# A three-helix minibinder against a flatworm thioredoxin domain-containing protein

The only tyrosine in this binding site sits in a loop, right beside a cysteine. The site belongs to a thioredoxin domain-containing protein from Macrostomum lignano, and it also takes in a hydrophobic stretch near the N terminus and a short, arginine-bearing helix.

Target sequence: MRANSLLTTAVVSCLLLSIPPASAHPVSHLSGAADPPAAESSGTSVNIIHVNPLQIERDLRDYDTAIVFYYVEYCPVCAQLRPVYAKASYLLQQQQLDETLDGETSSTRRVLAAVNCGANARSCIRTGVTRVPLFKRFRNGGRISEVLRYPRVNAQMLLAAVNA

Starting binder, 69 residues in three helices: SEELKELIRFLLQQLIDYAKATGDREAYRAFKRAQRAFERFIKENPDASDEILERIIDALEEELRRIRQ

Predicted starting complex, target first:
């Protein structure tokens, strides 16, 4: 007990001392800390909803199929995927508008959603999301899920996934 | 618990990604050393208490909060 406690204290101290004081600079000039594309007001008509990873069935209950993009602010690959996901959301929005104007009454309800795992790290880990970026497809109001694996994802692949 | 160990790994990766994004080589090396030290600690202490893991989490969350300012 005592020897284990001293070793534990040494490890915690070592971890704290490994963080350099010069890294206290704020990241205020990094543009990657922003919310997902749905928070943009630049005129891209994207409707990406943010969901709580612990409340998937609550937040997605009205959708037959949803894609969820899991990301963090400082992830370089996540930043590269933001415009891809925004384009997919735009294409879905246009498709759903066309379906409405065509009088489609049997169209499935579909959405592209996102989870900020930087702000929800514990919740993401608790629900099995340990690495980002990650795409999941949810069906049946969020009751069924599967991981979507794409080596080089594009907007058409995401649109096909949400329509399948 | 394995959940808290995975949370620590996730927070460390965020710090490493920040150091890479800002080009801060000293921070990158420090966070990589911390990552290796944590993995060594867990290998040698697989029954580490959640109280100790939460103290590590608190330190990592504080560092992430500092860089977000």
């Amino acid at each position: 007990m005592r020897a284990n406690s001293l070793l534990t204290t040494a490890v915690v101290s070592c971890l704290l001392l490994s963080i350099p004081p010069a890294s206290a600079h704020p990241v205020s000039h990094l543009s990657g800390a922003a919310d997902p594309p749905a928070a943009e007001s630049s005129g891209t008509s994207v409707n990406i909803i943010h969901v709580n990873p612990l409340q998937i069935e609550r937040d997605l209950r009205d959708y037959d199929t949803a894609i969820v993009f899991y990301y963090v602010e400082y992830c370089p690959v996540c930043a590269q995927l933001r415009p891809v996901y925004a384009k997919a959301s735009y294409l879905l929005q246009q498709q759903q508008l066309d379906e409405t104007l065509d009088g489609e009454t049997s169209s499935t309800r579909r959405v592209l959603a996102a989870v900020n795992c930087g702000a929800n790290a514990r919740s993401c880990i608790r629900t099995g999301v340990t690495r980002v970026p990650l795409f999941k497809r949810f069906r049946n109001g969020g009751r069924i899920s599967e991981v979507l694996r794409y080596p080089r994802v594009n907007a058409q692949m995401l649109l096909a996934a949400v329509n399948a | 618990s394995e959940e808290l160990k995975e949370l620590i790994r996730f927070l460390l990766q965020q710090l490493i990604d920040y150091a890479k994004a800002t080009g801060d080589r000293e921070a990158y090396r420090a966070f990589k050393r911390a990552q290796r030290a944590f993995e060594r600690f867990i290998k040698e202490n697989p029954d580490a208490s959640d109280e100790i893991l939460e103290r590590i989490i608190d330190a990592l969350e504080e560092e992430l909060r500092r860089i977000r300012q």

All the structures are predicted, and every effect described comes from a computed assessment of the interface, not from a measurement. Mutations are always in the binder, and each mutant is built on and compared with the baseline, the best design up to that point.

## Around the target's Arg122 helix

L7W + E54H underperforms badly in silico. In the baseline, Leu7 on binder helix 1 lies against target Ala121, Arg122 and Ile125, while Glu54 on helix 3 forms a salt bridge with the same arginine. The mutant has no reliable placement. The indole may be too bulky, or the lost charge may matter.

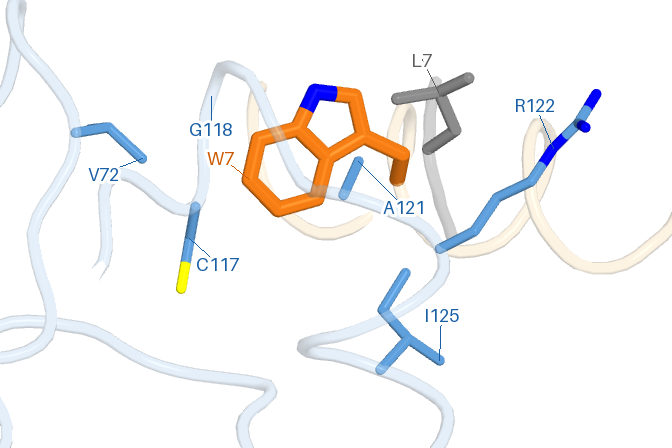
L7W near target Ala121, Arg122 and Ile125, with the old side chain gray, the new one orange and target residues blue. These views use one predicted model apiece and draw its polar contacts as dashes; the text counts only contacts that most of the models share.

E54D alone is expected to be a weaker binder. Aspartate keeps the charge but only grazes target Arg122, so it is probably a methylene too short to hold the salt bridge.

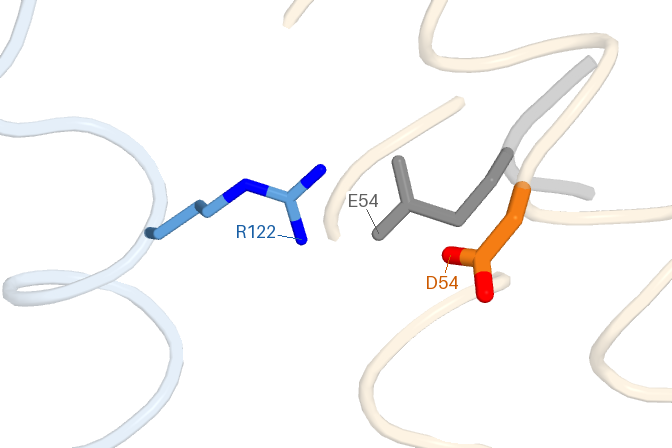
E54D beside target Arg122.

The calculation strongly disfavors L7N + E63Q. A polar amide replaces binder Leu7 at its largely nonpolar contact, and Glu63 on helix 3, which touches target Ile19 and hydrogen-bonds to Ser23, loses its charge. No convincing complex emerges, and either mutation could be responsible.

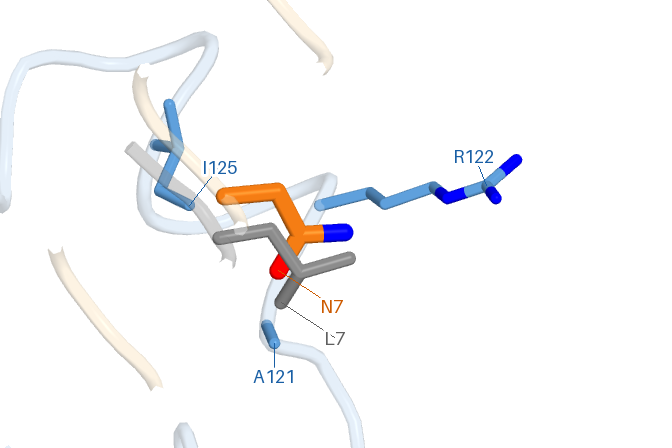
L7N with target Ala121, Arg122 and Ile125.

## The rim near target Tyr74

R68L performs about like the baseline in silico and is not kept. At the end of binder helix 3, Arg68 makes a salt bridge with target Glu73 and a hydrogen bond to the Gly118 backbone. Leucine instead leans on target Tyr74, which may be a roughly even trade.

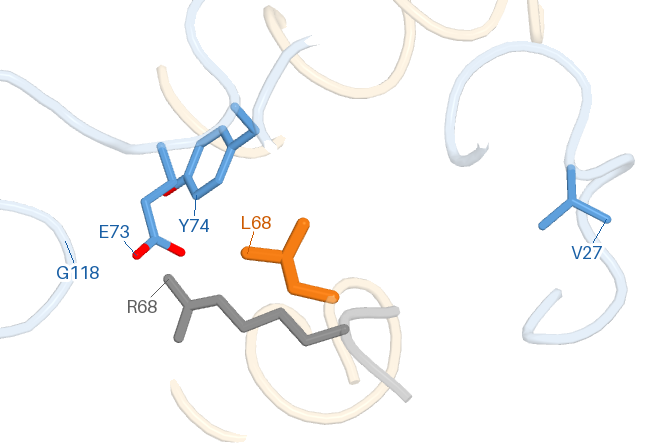
R68L among target Val27, Glu73, Tyr74 and Gly118.

The calculation is also indifferent to Y18N, so the baseline stands. Tyr18 on binder helix 1 hydrogen-bonds to the backbone of target His25 and contacts Leu30 and Tyr74. Asparagine retains only Tyr74, and as the binder shifts, its Ala30 leaves target Pro20 and its Phe41 leaves target Val11. The contacts don't explain why these losses cost so little.

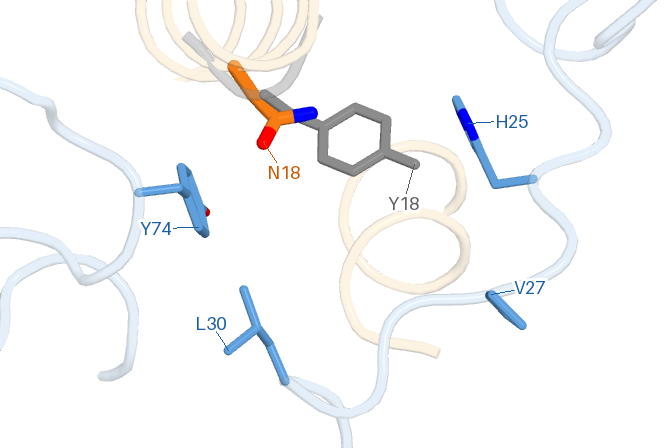
Y18N with target His25, Leu30 and Tyr74.

I67N underperforms in silico. Ile67 on binder helix 3 only brushes target Ser23, and asparagine finds no lasting partner. The binder moves, however, separating its Ile56 from target Val12, its Ala59 from target Leu16 and its Arg68 from the target Gly118 backbone. The isoleucine may help seat the whole helix.

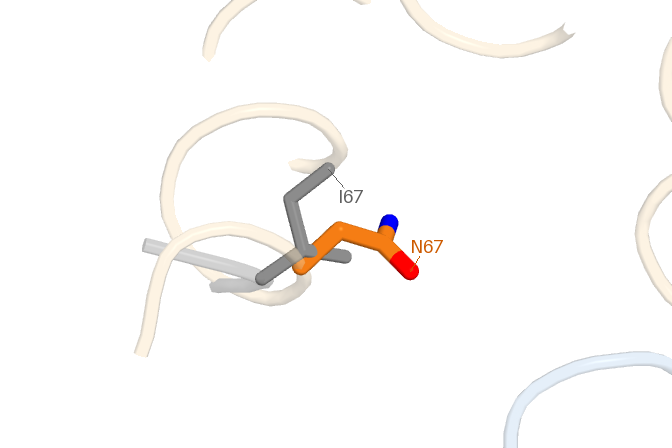
I67N, with the old binder laid onto the new pose and no target residue near enough to draw.

## The patch around target Ala121 and its edges

F10I + R33V is expected to be a much weaker binder. Phe10 on binder helix 1 nestles among target Val72, Cys117, Ala121, Ile125, Thr130 and Val132, whereas Arg33 on helix 2 hardly reaches target Ser18. The mutant cannot be placed with confidence. Losing the ring is the likelier cause, though this pair doesn't isolate it.

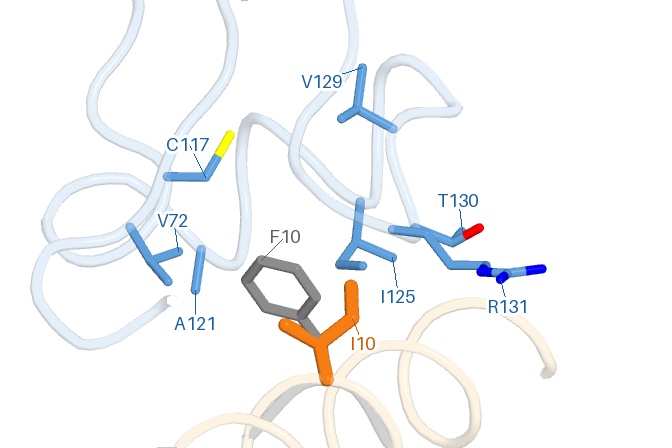
F10I laid onto the earlier design's pose, near target Val72, Cys117, Ala121, Ile125 and Thr130.

E61Y + I67P is heavily disfavored by the calculation. Both original residues on binder helix 3 make only glancing contacts, Glu61 with target Arg122 and Ile67 with target Ser23, yet the mutant has no well-defined binding mode. Proline may disrupt the helix end, and tyrosine removes a negative charge near the arginine.

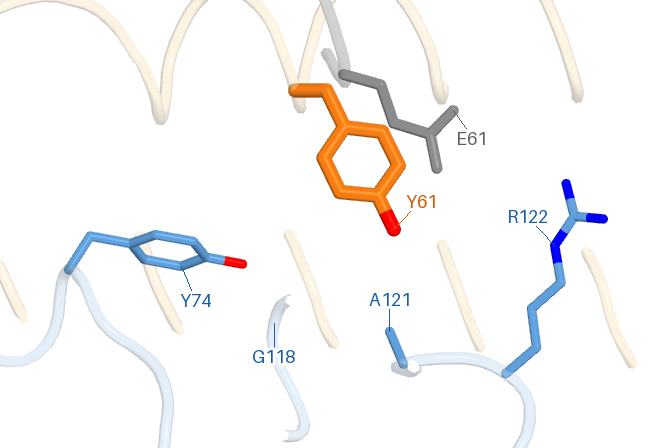
E61Y with target Tyr74, Gly118, Ala121 and Arg122.

E6Q + L7M + Q14K underperforms by a wide margin in silico. All three lie on the contact face of binder helix 1: Glu6 against target Thr130, Leu7 against the target's Arg122 helix and Gln14 against target Val72. The face changes shape and becomes more positive at once, and there is no trustworthy pose to show which matters.

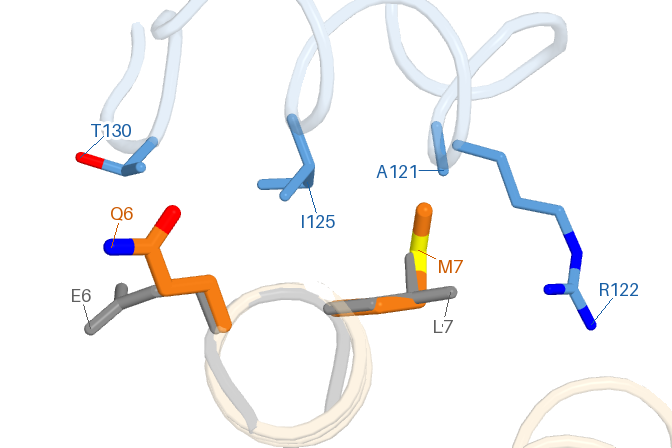
L7M + E6Q laid onto the earlier design's pose, with target Ala121, Arg122, Ile125 and Thr130.

A far weaker binder is also expected from F10V + A30L + I67A, whose position on the target is uncertain. Valine probably cannot fill the space occupied by binder Phe10. Leucine may also crowd target Pro20, where Ala30 of binder helix 2 rests, and alanine trims binder Ile67, so the blame may be shared.

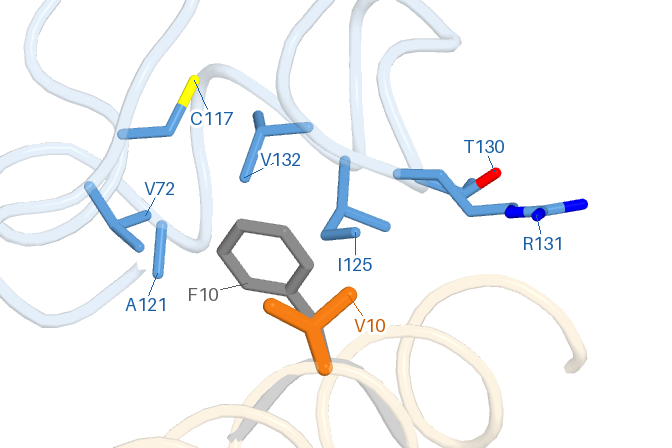
F10V laid onto the earlier design's pose, near target Val72, Cys117, Ile125 and Val132.

## Along target Pro20 and its neighbors

A27G is favored by the calculation and becomes the baseline. At this position in binder helix 2, alanine and glycine alike just skim target Pro20, so the contacts offer no explanation.

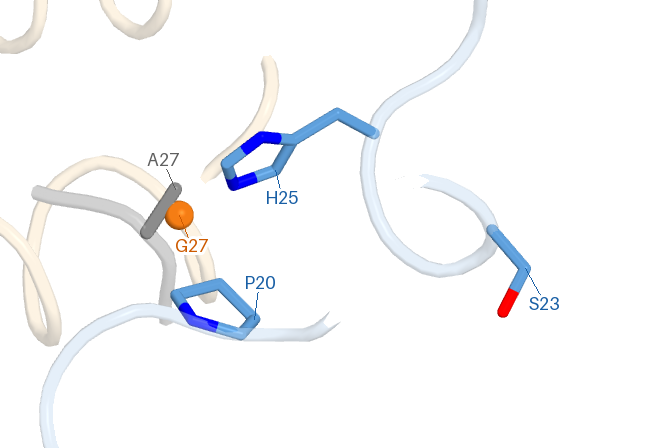
A27G near target Pro20, Ser23 and His25.

R66F + I67P greatly underperforms in silico. Arg66 on binder helix 3 has no stable partner, while phenylalanine reaches target Ala22 and Pro26. The binder shifts, its residue 67 swaps a faint contact with target His25 for one with Tyr74, and its Arg68 meets target Pro20. Proline lacks the amide hydrogen that a helix uses, and that penalty may outweigh the added contacts.

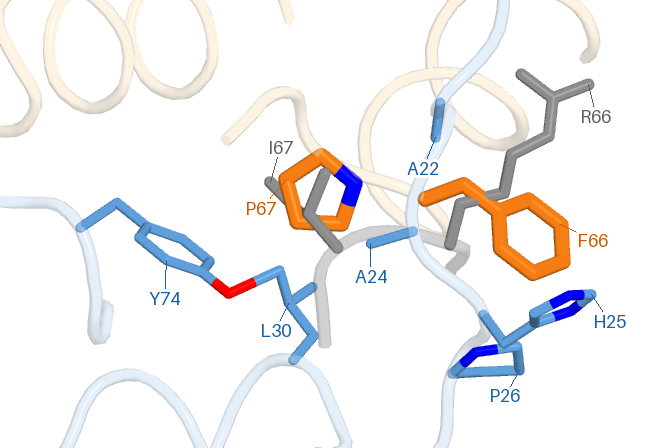
R66F + I67P with target Ala22, His25, Pro26 and Tyr74.

## The contact face of binder helix 1

E6D + F31Y is expected to be a stronger binder, and both mutations are carried forward. Binder Glu6 touches target Thr130, and in the shifted pose Asp6 touches Ile125 as well. On binder helix 2, Phe31 rests on target Ile19, but Tyr31 holds no consistent contact. The aspartate is a plausible source of the gain, though it is never tested alone.

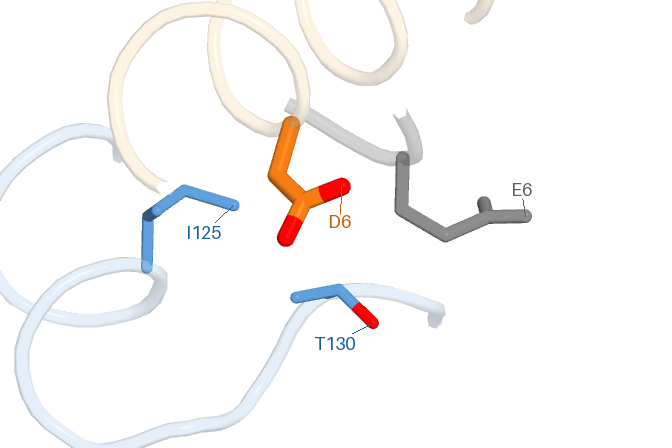
E6D beside target Ile125 and Thr130.

Q13R + A21M + D58S outperforms the baseline in silico and replaces it. None of the old residues engages the target steadily, nor do the new Arg13 on helix 1 and Ser58 on helix 3. Binder Met21, late in helix 1, settles on target Tyr74 as the pose adjusts. A flexible thioether suits an aromatic ring, but the other two mutations make the binder more positive and could also contribute.

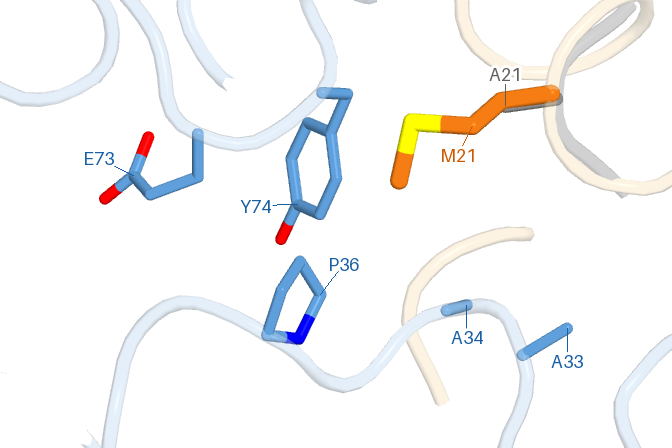
A21M near target Pro36, Glu73 and Tyr74, with the old binder laid onto the new pose.

The calculation sharply disfavors D6E + F10I + Y18F. In the baseline, binder Asp6 and Phe10 both touch target Ile125 and Thr130, and binder Tyr18 lies on target Leu30 and Tyr74. The mutant yields no dependable pose. Since earlier designs tolerate glutamate at 6 and even asparagine at 18, suspicion again falls on the loss of Phe10.

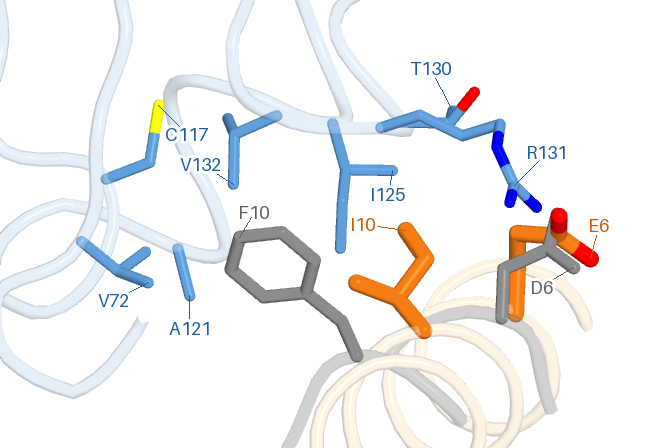
F10I + D6E among target Val72, Cys117, Ile125, Thr130 and Val132.

## The target's N-terminal stretch and Tyr74 loop

G27L + F41L is expected to be a weaker binder. On binder helix 2, neither glycine nor leucine at 27 keeps hold of the target, while Leu41 sits against target Thr8, which Phe41 only grazes. The pose shifts, bringing binder Ile67 onto target Tyr74 and binder Arg68 into a salt bridge with target Glu73. These gains leave the decline unexplained.

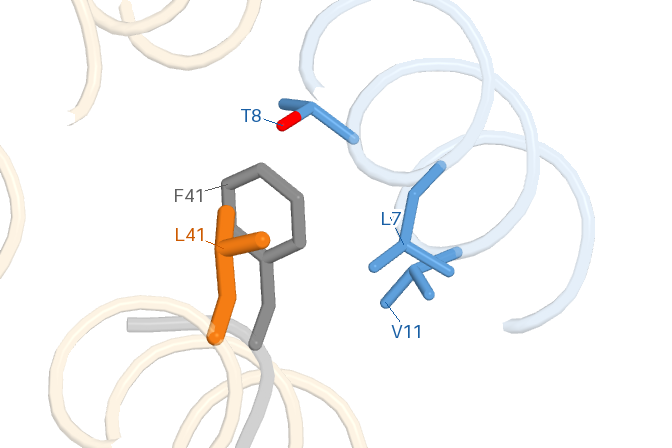
F41L with target Leu7, Thr8 and Val11.

E26R + F41L is neither favored nor disfavored by the calculation, and is not adopted. Unlike Glu26, Arg26 on binder helix 2 just reaches target Ser18 and Pro20, and Leu41 now meets target Leu7. In the altered pose, binder Tyr31 and Arg33 contact target Leu15 and Cys14 respectively, and binder Arg68 hydrogen-bonds to the target Gly118 backbone. Again, extra contacts bring no predicted benefit.

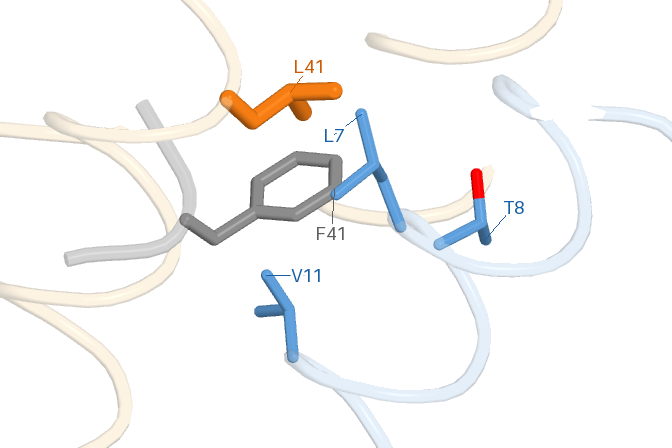
F41L beside target Leu7, Thr8 and Val11.

D17G + G27L outperforms the baseline in silico, and both mutations are kept. Asp17 on binder helix 1 presses on target Pro76, whereas glycine only brushes Tyr74 and Pro76. The binder resettles, and this time its Leu27 lies on target Pro20 and Ser23. Binder Arg13 hydrogen-bonds to the target Thr130 backbone and runs alongside Arg131, and binder Leu64 reaches target Tyr74. Removing the aspartate may permit a pose that can use the leucine, but neither mutation is tested alone.

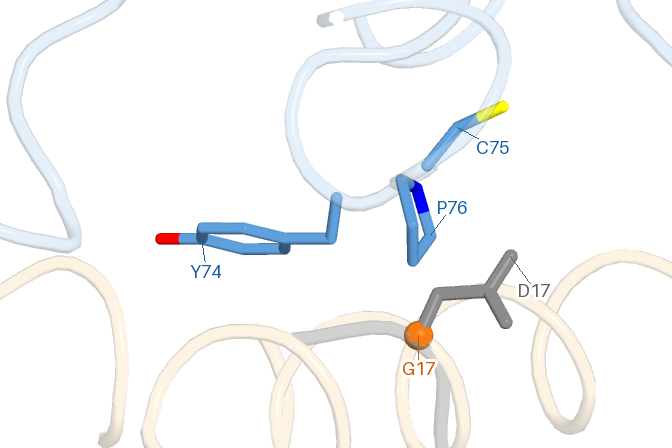
D17G with target Tyr74, Cys75 and Pro76.

## The whole interface

That mutant is the best design overall and is expected to be a much stronger binder than the start, with a confidently predicted interface. Relative to the starting sequence, it carries E6D + Q13R + D17G + A21M + A27L + F31Y + D58S.

Final binder: SEELKDLIRFLLRQLIGYAKMTGDRELYRAYKRAQRAFERFIKENPDASDEILERIISALEEELRRIRQ

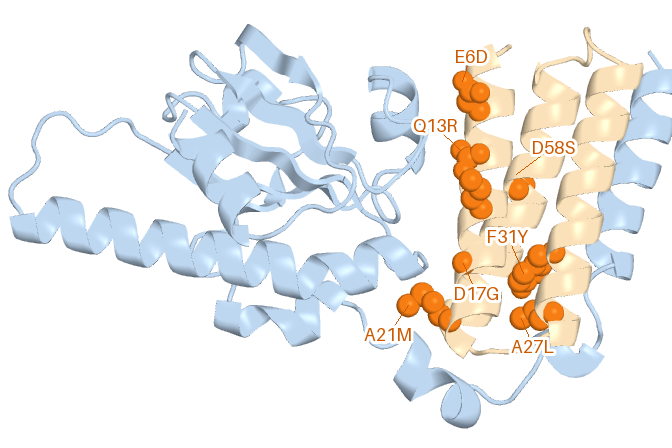
The final complex, with the target pale blue, the binder pale orange and side chains that differ from the start as orange spheres.

The predictions favor a hydrophobic anchor on binder helix 1: an aromatic ring at 10 between target Val72, Ile125 and Val132, and leucine at 7 against the target's Arg122 helix. Every mutant that replaces either fares far worse, although each carries other mutations too. Binder acids flank this anchor, with Glu3 pairing with target Arg126, and Glu54 and Glu61 with target Arg122. At binder position 54, the longer glutamate is preferred to aspartate.

Around target Tyr74, the favored design gathers the nonpolar surfaces of binder Tyr18, Met21, Leu64 and Ile67, with glycine at 17. Binder positions 18 and 68 each tolerate a quite different side chain. Along the target's N-terminal stretch, the contacts are largely hydrophobic, and the value of leucine at binder position 27 appears to depend on the accompanying mutations.

The predictions argue against shrinking binder Phe10, replacing Leu7, shortening Glu54, or putting asparagine or proline at 67. They also caution against choosing a mutant merely because it adds contacts, since several that do so fare no better, or worse.